# Reading an antibody interface with PilE, mutation by mutation

The target is the type IV pilus biogenesis protein PilE from Snodgrassella, or possibly one domain of it: MMVYPYYRQHVLHARLQQAQAALLTNSQHLAKHYQKHISYKKSANSWPTLPISQNQHFCFRIQGNPRYTREEHYTLKAVALDTEAEPRILKLNQDGKVFLCQSSTSRCDEEEHFFSGHSQTDLNCRIFND

The starting binder is an antibody Fv, made of the variable domains VH and VL: VH: QVQLQHSGGGLEQPGGSLRISCAASGFTVSDYSMSWVRQAPGKGLQWVSTITGYKGRQHYADSVRGRFTVSRDTSKNMVYLQMNSLRVEDTALYYCVKNSNAFDFWGQGTLVTVSS VL: DIQMTQSPATLSVSPGETVTLSCRASQSINDWLAWYRHKAGQAPMILVSGATDRASGAPARFSGSGYGTEFTLTITSLQSEDFAVYYCLQLDEVPFTFGQGTKVEVK

Predicted structure:
């Protein structure tokens, strides 16, 4: 069937759009948190609980250990539950910018409530338009 | 090394104006919230104002709102507190504070005295 | 505004003693609580943030506990530099407010 590749691409794109919507919801929550506390952190060692931590295809966490992260910066990430089916990840930062990266070493089964790694964890990132 | 160097304190009369300054080194002031905290003679610590790093938004204690202005100059890595319409009760040691998780690094303070 | 109440106002103790200082918030502030030591002639020094997290550079003898409205700072084996005034600070909401302080003085 020649239709299957186009169906798969459409399904994967729809899943990325759903992940982006979840990131935007989480970013609005962080913005409200910041207005009250003048910090995106819950405490020196914790991020706030996100309203959306997972959907059917992605998990959502903030990048980085909050102990070593500046209080006025964050990177929200969406990482697929099945990285073989979807190796791409989405990121959203405090400036509202959304990036699509072609690969990442971040995984949904990491022990911490944040993605551990550094800036070179995510590869071949570009602005996710619109 | 994080350092905060104060300048600009002194003696003023009620109704006068004064600007105090804080020079930062070892970090960029626009990456953090910066606060002013004061201690009047024989009194405890009182938060005065905060300028946020990300968008430079200003917050003030009720006792100083409308009279004091917190600002920064990112090119010089400086934080300022412009104090207008000074009152005797504004007499205090004023601390510049770097906020990374809490008020976690404090300058040595500068003394502001308001008396007739 | 959130009022922070510290107790006791003054504590007279000997070097080497273990002491506990208390701080109460007028409403829940979750873990948005910090502790400071303020020695005369020096800038305040952060000891604890997030109610329980010892600050980098703070001596191991300091520990914080609490959540919500009731908080404590424990100092084990008091040293000579610990005779100072201690403040708690809430960072839950503006205006940020300090407790009135606890003076720890030599007996």
């Amino acid at each position: 069937m020649m239709v299957y590749p186009y169906y798969r691409q459409h399904v994967l794109h729809a899943r990325l759009q759903q992940a982006q919507a979840a990131l935007l919801t989480n970013s609005q929550h962080l913005a409200k948190h910041y207005q009250k506390h003048i910090s995106y952190k819950k405490s020196a060692n914790s991020w706030p609980t996100l309203p959306i931590s997972q959907n059917q295809h992605f998990c959502f966490r903030i990048q980085g250990n909050p102990r070593y992260t500046r209080e006025e910066h964050y990177t929200l990430k969406a990482v697929a539950l099945d990285t073989e089916a979807e190796p791409r990840i989405l990121k959203l930062n405090q400036d509202g910018k959304v990036f699509l990266c072609q690969s990442s070493t971040s995984r949904c089964d990491e022990e911490e409530h944040f993605f551990s790694g550094h800036s070179q964890t995510d590869l071949n990132c570009r602005i996710f338009n619109d | 090394q994080v350092q905060l160097q104060h300048s600009g304190g002194g003696l003023e009369q009620p109704g006068g104006s004064l600007r105090i300054s804080c020079a930062a080194s070892g970090f960029t002031v626009s990456d953090y919230s910066m606060s002013w905290v004061r201690q009047a003679p024989g009194k405890g610590l009182q938060w005065v104002s905060t300028i946020t790093g990300y968008k430079g938004r200003q917050h003030y204690a009720d006792s100083v709102r409308g009279r004091f202005t917190v600002s920064r100059d990112t090119s010089k890595n400086m934080v300022y507190l412009q104090m207008n319409s000074l009152r005797v009760e504004d007499t205090a040691l004023y601390y510049c504070v770097k906020n990374s998780n809490a008020f976690d690094f404090w300058g040595q303070g500068t003394l502001v005295t308001v008396s007739s | 505004d959130i009022q922070m109440t510290q107790s006791p106002a003054t504590l007279s103790v000997s070097p080497g003693e273990t002491v506990t200082l208390s701080c109460r918030a007028s409403q829940s502030i979750n873990d948005w609580l910090a502790w400071y030591r303020h020695k005369a002639g020096q800038a305040p020094m952060i000891l604890v943030s997030g109610a329980t997290d010892r600050a980098s550079g703070a001596p191991a003898r300091f520990s914080g506990s609490g959540y919500g409205t009731e908080f404590t700072l424990t100092i084990t084996s008091l040293q000579s530099e610990d005779f100072a005034v201690y403040y708690c600070l809430q960072l839950d909401e503006v205006p940020f407010t300090f407790g009135q302080g606890t003076k720890v003085e030599v007996k």

The site on the target comprises helical residues Y34, K36 and H37 and loop residues I38, S39, K41 to A44, Y68 to R70, E72, H73, Q94 and D95. It mixes charged side chains with aromatic and aliphatic surfaces.

Every structure and binding effect here is computed rather than measured. Numbering is sequential along each chain, and binder residues are marked VH or VL. Each variant is made from the best design so far, called the baseline, and compared with it. We begin with an Fv that cannot be placed reliably on PilE.

## 1. VL D31E

VL D31, in CDR-L1, has no known partner while the placement is uncertain. Glutamate keeps its charge and adds a methylene. Does VL D31E affect how the Fv binds?

Prediction: It seems to, and binding weakens. The placement remains unresolved, so contacts cannot explain the loss. We keep the aspartate.

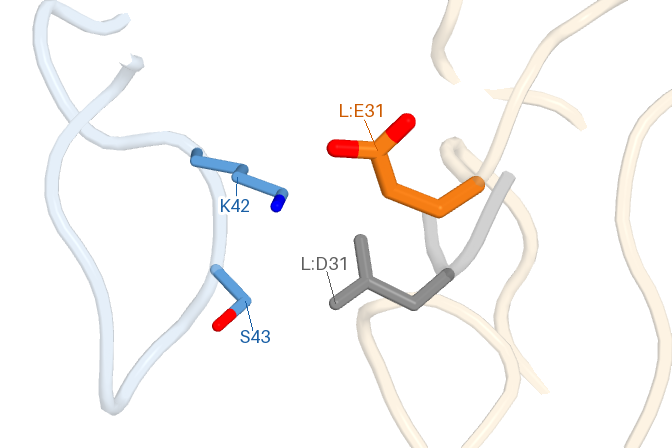
VL D31E with target K42 and S43, showing the old side chain in gray, the new one in orange and target residues in blue. The close-ups each come from a single predicted structure, whose polar contacts are dashed; the discussion ignores those that don't recur across predictions.

## 2. VH Y54I and VL D31Y

Here an aromatic ring in CDR-H2 becomes a branched aliphatic group, while the CDR-L1 acid becomes aromatic. Neither original residue has assignable contacts. After VH Y54I and VL D31Y, how well does the Fv bind?

Prediction: Probably less well than before. No dependable complex emerges, and the blame cannot be divided between the mutations. Both are dropped.

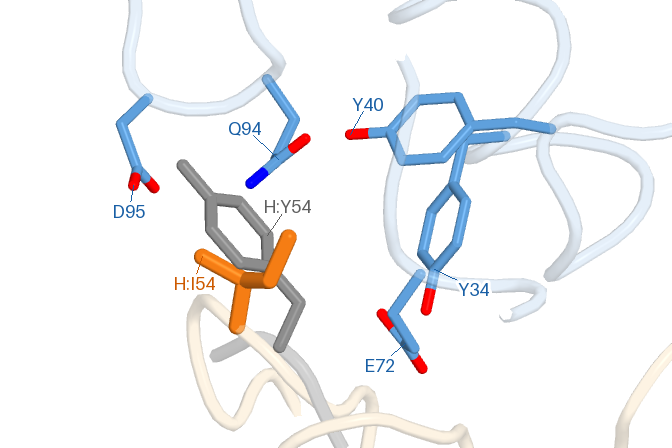
VH Y54I with target Y34, Y40, E72, Q94 and D95.

## 3. VH D31W and VL F96L

VH D31 in CDR-H1 trades its charge for a large indole, and VL F96 in CDR-L3 trades its ring for leucine. What either originally touches is unknown. Do VH D31W and VL F96L make the Fv stick better?

Prediction: No, they make binding worse. The Fv still lacks a settled position, and either mutation could be responsible. The baseline stands.

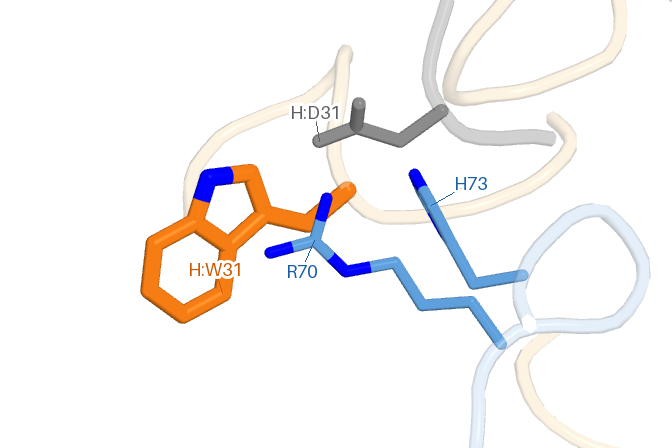
VH D31W with target R70 and H73.

## 4. VH Y54E

We return to VH Y54, its partners still undefined, and replace it alone with an acid. Is the Fv a worse binder after VH Y54E than the baseline is?

Prediction: Yes, it binds worse. Losing the ring or adding negative charge might matter, but without a trustworthy structure we cannot say which. The tyrosine stays.

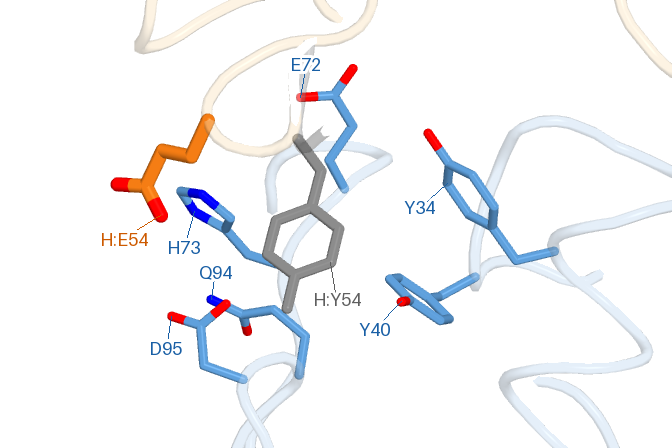
VH Y54E with target Y34, Y40, E72, H73, Q94 and D95.

## 5. VL F96I

Isoleucine keeps VL position 96 hydrophobic but is smaller than phenylalanine and branches near the backbone. The original ring has no established target contact. What is your call on VL F96I: keep, cut or indifferent?

Prediction: Cut, as binding worsens. The complex is still uncertain, though the result suggests that hydrophobicity alone is not enough here.

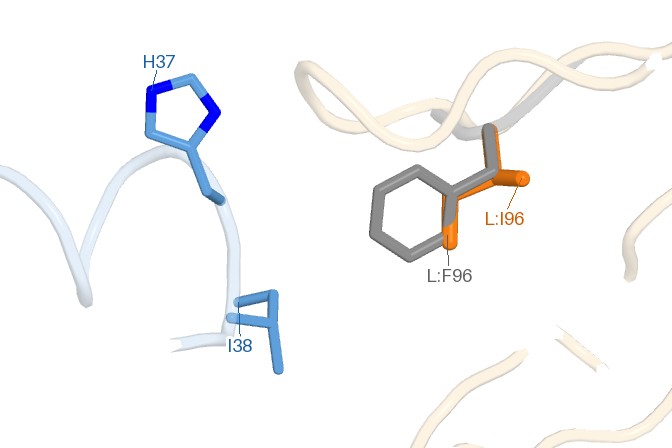
VL F96I with target H37 and I38.

## 6. VL F96V

Valine shrinks the same unplaced CDR-L3 side chain further. Does VL F96V change binding?

Prediction: Apparently so, and binding weakens, again with no clear docking. Isoleucine and valine both fall short, as does the pair containing leucine. We might infer that the ring's size or flat shape matters, and we retain it.

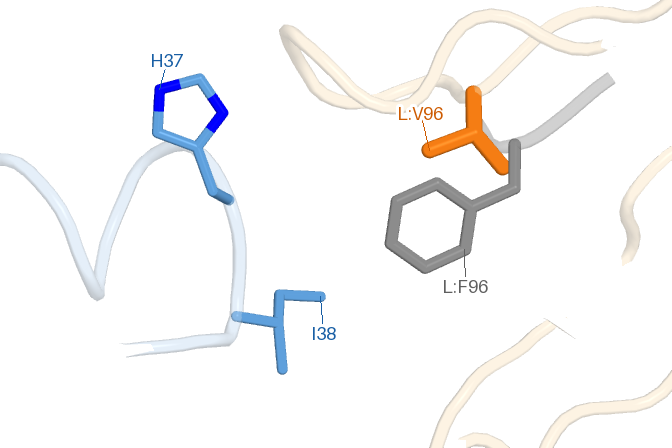
VL F96V with target H37 and I38.

## 7. VH T52V

VH T52 lies in CDR-H2, with no contacts we can trust. Valine has nearly the same shape, with a methyl in place of the hydroxyl. How well does the Fv bind after VH T52V?

Prediction: Probably less well. The hydroxyl may be useful, but the unresolved complex shows no partner for it. Threonine remains.

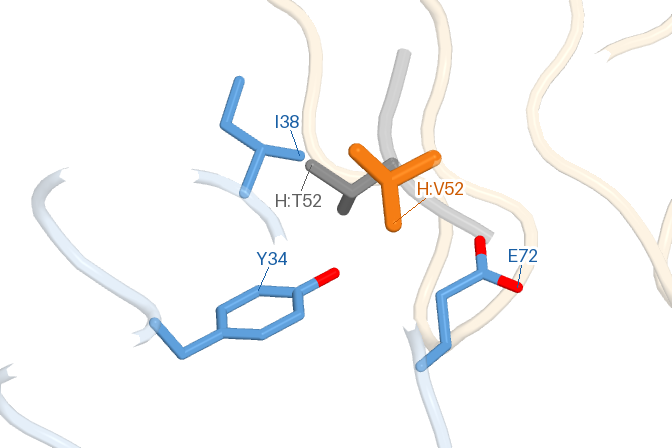
VH T52V with target Y34, I38 and E72.

## 8. VL D53G and VL E93D

One mutation removes an acidic side chain from CDR-L2, and the other shortens one in CDR-L3. Neither acid has an identified partner. Do VL D53G and VL E93D help the Fv hold its target?

Prediction: No, binding gets worse. With the placement still doubtful and the mutations made together, the cause is open. Neither is carried forward.

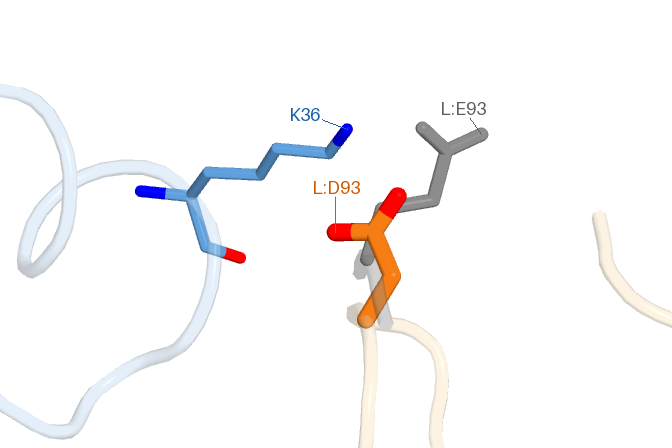
VL E93D with target K36.

## 9. VH S33Y and VL D92Y

Tyrosines replace a small polar residue in CDR-H1 and an acid in CDR-L3, both without assignable contacts. Is the Fv a worse binder after VH S33Y and VL D92Y?

Prediction: No, it binds better, and it now adopts a well-defined position. VH Y33 hydrogen-bonds to target Y34 and the backbone of target I38, and rests against target I38 and E72. VL Y92 lies against target H37 and hydrogen-bonds to it through its own backbone.

Tyrosine offers a broad face and a polar tip, which plausibly suits this partly polar surface. We cannot credit either mutation alone, and both enter the new baseline.

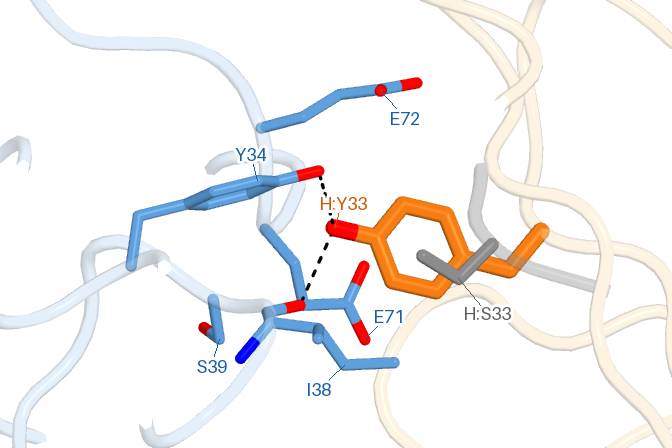
VH S33Y with target Y34, I38, S39, E71 and E72.

## 10. VH N99R

VH N99, in CDR-H3, makes no persistent contact with PilE. Arginine adds reach and positive charge. Is VH N99R a keep, a cut or a matter of indifference?

Prediction: Indifferent, as binding is about flat. VH R99 forms a salt bridge with target E71, while the backbone of VH N101 loses its hydrogen bond to that same glutamate. The changes may offset each other, or the bridge may be worth little against the cost of shedding water. The baseline is unchanged.

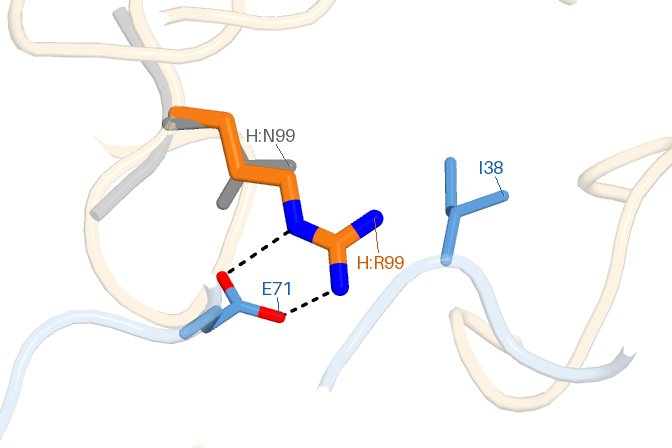
VH N99R with target I38 and E71.

## 11. VL I29V

VL I29, in CDR-L1, has no lasting contact with the target either. Valine is one carbon smaller. Does VL I29V affect binding?

Prediction: It seems to, and binding improves. VL V29 also stays off the target, but VL E93 now leans on target K36. Meanwhile, hydrogen bonds from the VH N101 backbone to target E71 and from VL D31 to target S43 disappear, as does contact between VL W32 and target S39.

These shifts do not readily explain the gain, though a subtle reshaping of the loop is possible. VL V29 joins the baseline.

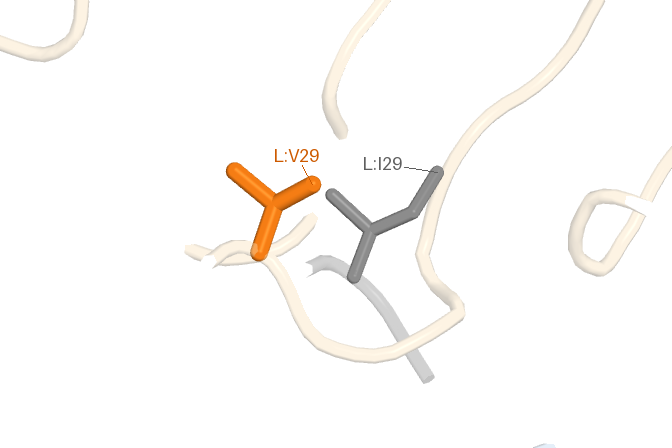
VL I29V, with no target residue close enough to be drawn.

## 12. VH N101G

VH N101, in CDR-H3, only grazes target K41 and A44. Glycine removes the side chain and frees the backbone. After VH N101G, how well does the Fv bind?

Prediction: Probably far less well. VH G101 holds no steady contact with PilE. Such light contacts hardly account for so large a loss, so the side chain may also fill space, or glycine may loosen the loop. We discard the mutation.

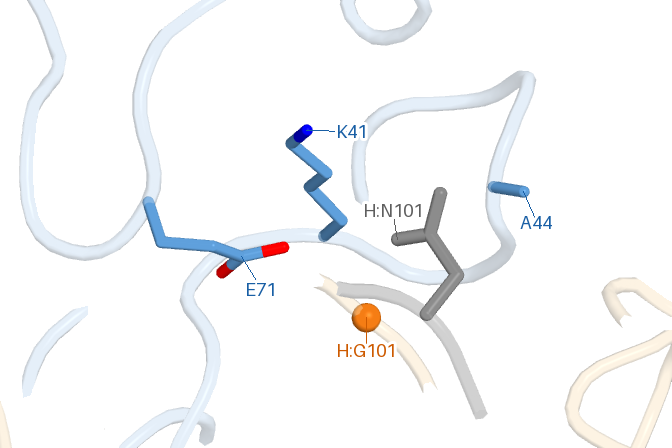
VH N101G with target K41, A44 and E71.

## 13. VH Y33R

In the present baseline, VH Y33 hydrogen-bonds to the backbone of target I38 and nestles against target I38, E71 and E72. With those acids nearby, does VH Y33R make the Fv stick better?

Prediction: No, it makes binding worse. VH R33 keeps the hydrogen bond, still touches target I38 and E71, and adds a salt bridge to the latter, but no longer lies against target E72. Elsewhere, VL D53 gains a hydrogen bond to target N45, and the VH K55 backbone loses one to target E72.

A rigid ring probably fills this spot better than a flexible charged chain. The tyrosine is kept.

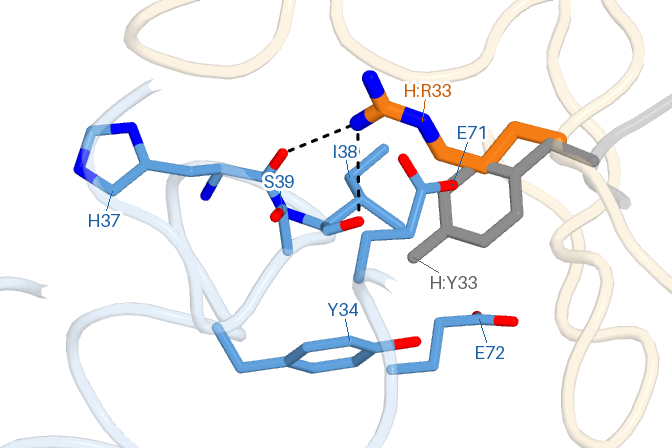
VH Y33R with target Y34, H37, I38, S39, E71 and E72.

## 14. VH T50W

VH T50, in CDR-H2, just brushes target I38. Tryptophan offers much more hydrophobic surface. Does the Fv bind worse than the baseline after VH T50W?

Prediction: Yes, far worse, and its position on PilE becomes uncertain again. The likeliest inference is that the indole lacks room and crowds either the target or neighboring binder residues. We stay with threonine.

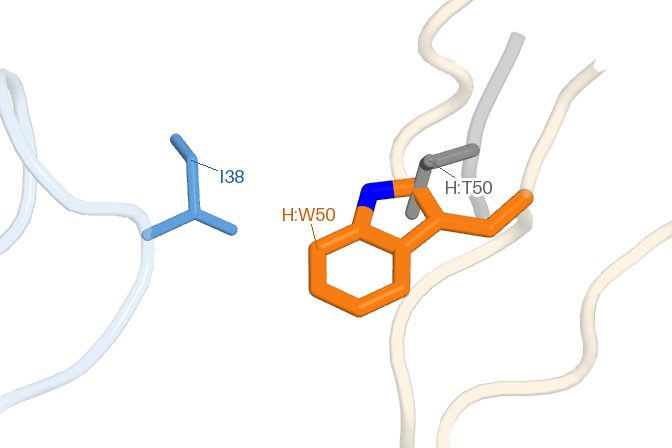
VH T50W with target I38.

## 15. VH N101L

Consider again VH N101, with its glancing contacts to target K41 and A44. Leucine is similar in shape but nonpolar. Should we keep VH N101L, cut it or shrug?

Prediction: Keep, as binding improves greatly. VH L101 fits against target A44 and Y68. VH K55 gains a salt bridge to target D95 while losing its backbone hydrogen bond to target E72. VL D31 now meets target A44, and VL W32 exchanges packing against target K42 for target S39.

An alanine methyl and a tyrosine ring are natural partners for leucine. The order of leucine over asparagine over glycine suggests that this position rewards filling the space with a nonpolar group. The mutation is kept.

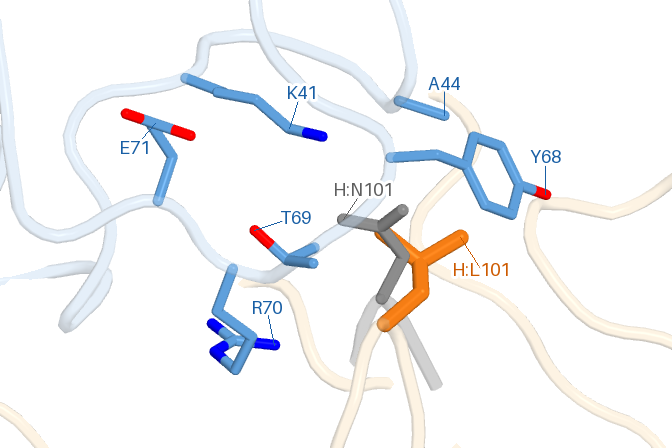
VH N101L with target K41, A44, Y68, T69, R70 and E71.

## The resulting design

The best design is variant 15, carrying VH S33Y and N101L with VL I29V and D92Y. It is predicted to bind far better than the starting Fv, through a confidently modelled interface.

Its sequence is: VH: QVQLQHSGGGLEQPGGSLRISCAASGFTVSDYYMSWVRQAPGKGLQWVSTITGYKGRQHYADSVRGRFTVSRDTSKNMVYLQMNSLRVEDTALYYCVKNSLAFDFWGQGTLVTVSS VL: DIQMTQSPATLSVSPGETVTLSCRASQSVNDWLAWYRHKAGQAPMILVSGATDRASGAPARFSGSGYGTEFTLTITSLQSEDFAVYYCLQLYEVPFTFGQGTKVEVK

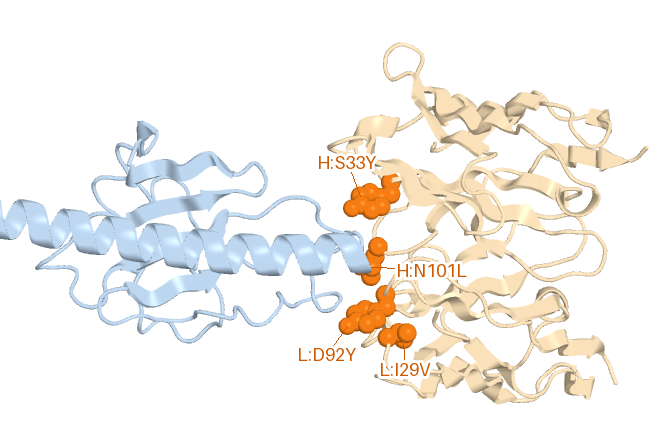
The whole final complex, with the target in pale blue, the binder in pale orange and side chains that differ from the start as orange spheres.

## What does PilE want from a binder?

The predictions favor aromatic and aliphatic cover around target I38, supplied by VH Y33, VH H59, VL V94 and VL F96, with VL Y92 beside target H37. They also favor a medium-sized nonpolar side chain at VH 101, against target A44 and Y68. Target R70 lies against VH Y33, VL W32 and VL F96, and hydrogen-bonds with the backbones of VH S100 and VL L91.

Polar contacts complete the modelled interface, though many are not tested individually. VH G53 and Y54 hydrogen-bond to target E72 through their backbones, and VH Y54 also bonds to target D95. VL N30, D31 and W32 engage the target loop around K42 to A44, while VL S49 and D53 hydrogen-bond to target Y68. The salt bridges join VH K55 to target D95 and VL E93 to target K36.

The predictions favor valine at VL 29, for reasons the contacts leave unclear, and retaining VH T52, VH Y54, VL D31 and VL F96, on evidence from uncertain complexes. They argue against tryptophan at VH 50, glycine at VH 101 and arginine at VH 33. Neither arginine that pairs with target E71 improves predicted binding, so a well-fitting side chain looks more promising here than an extra charge pair.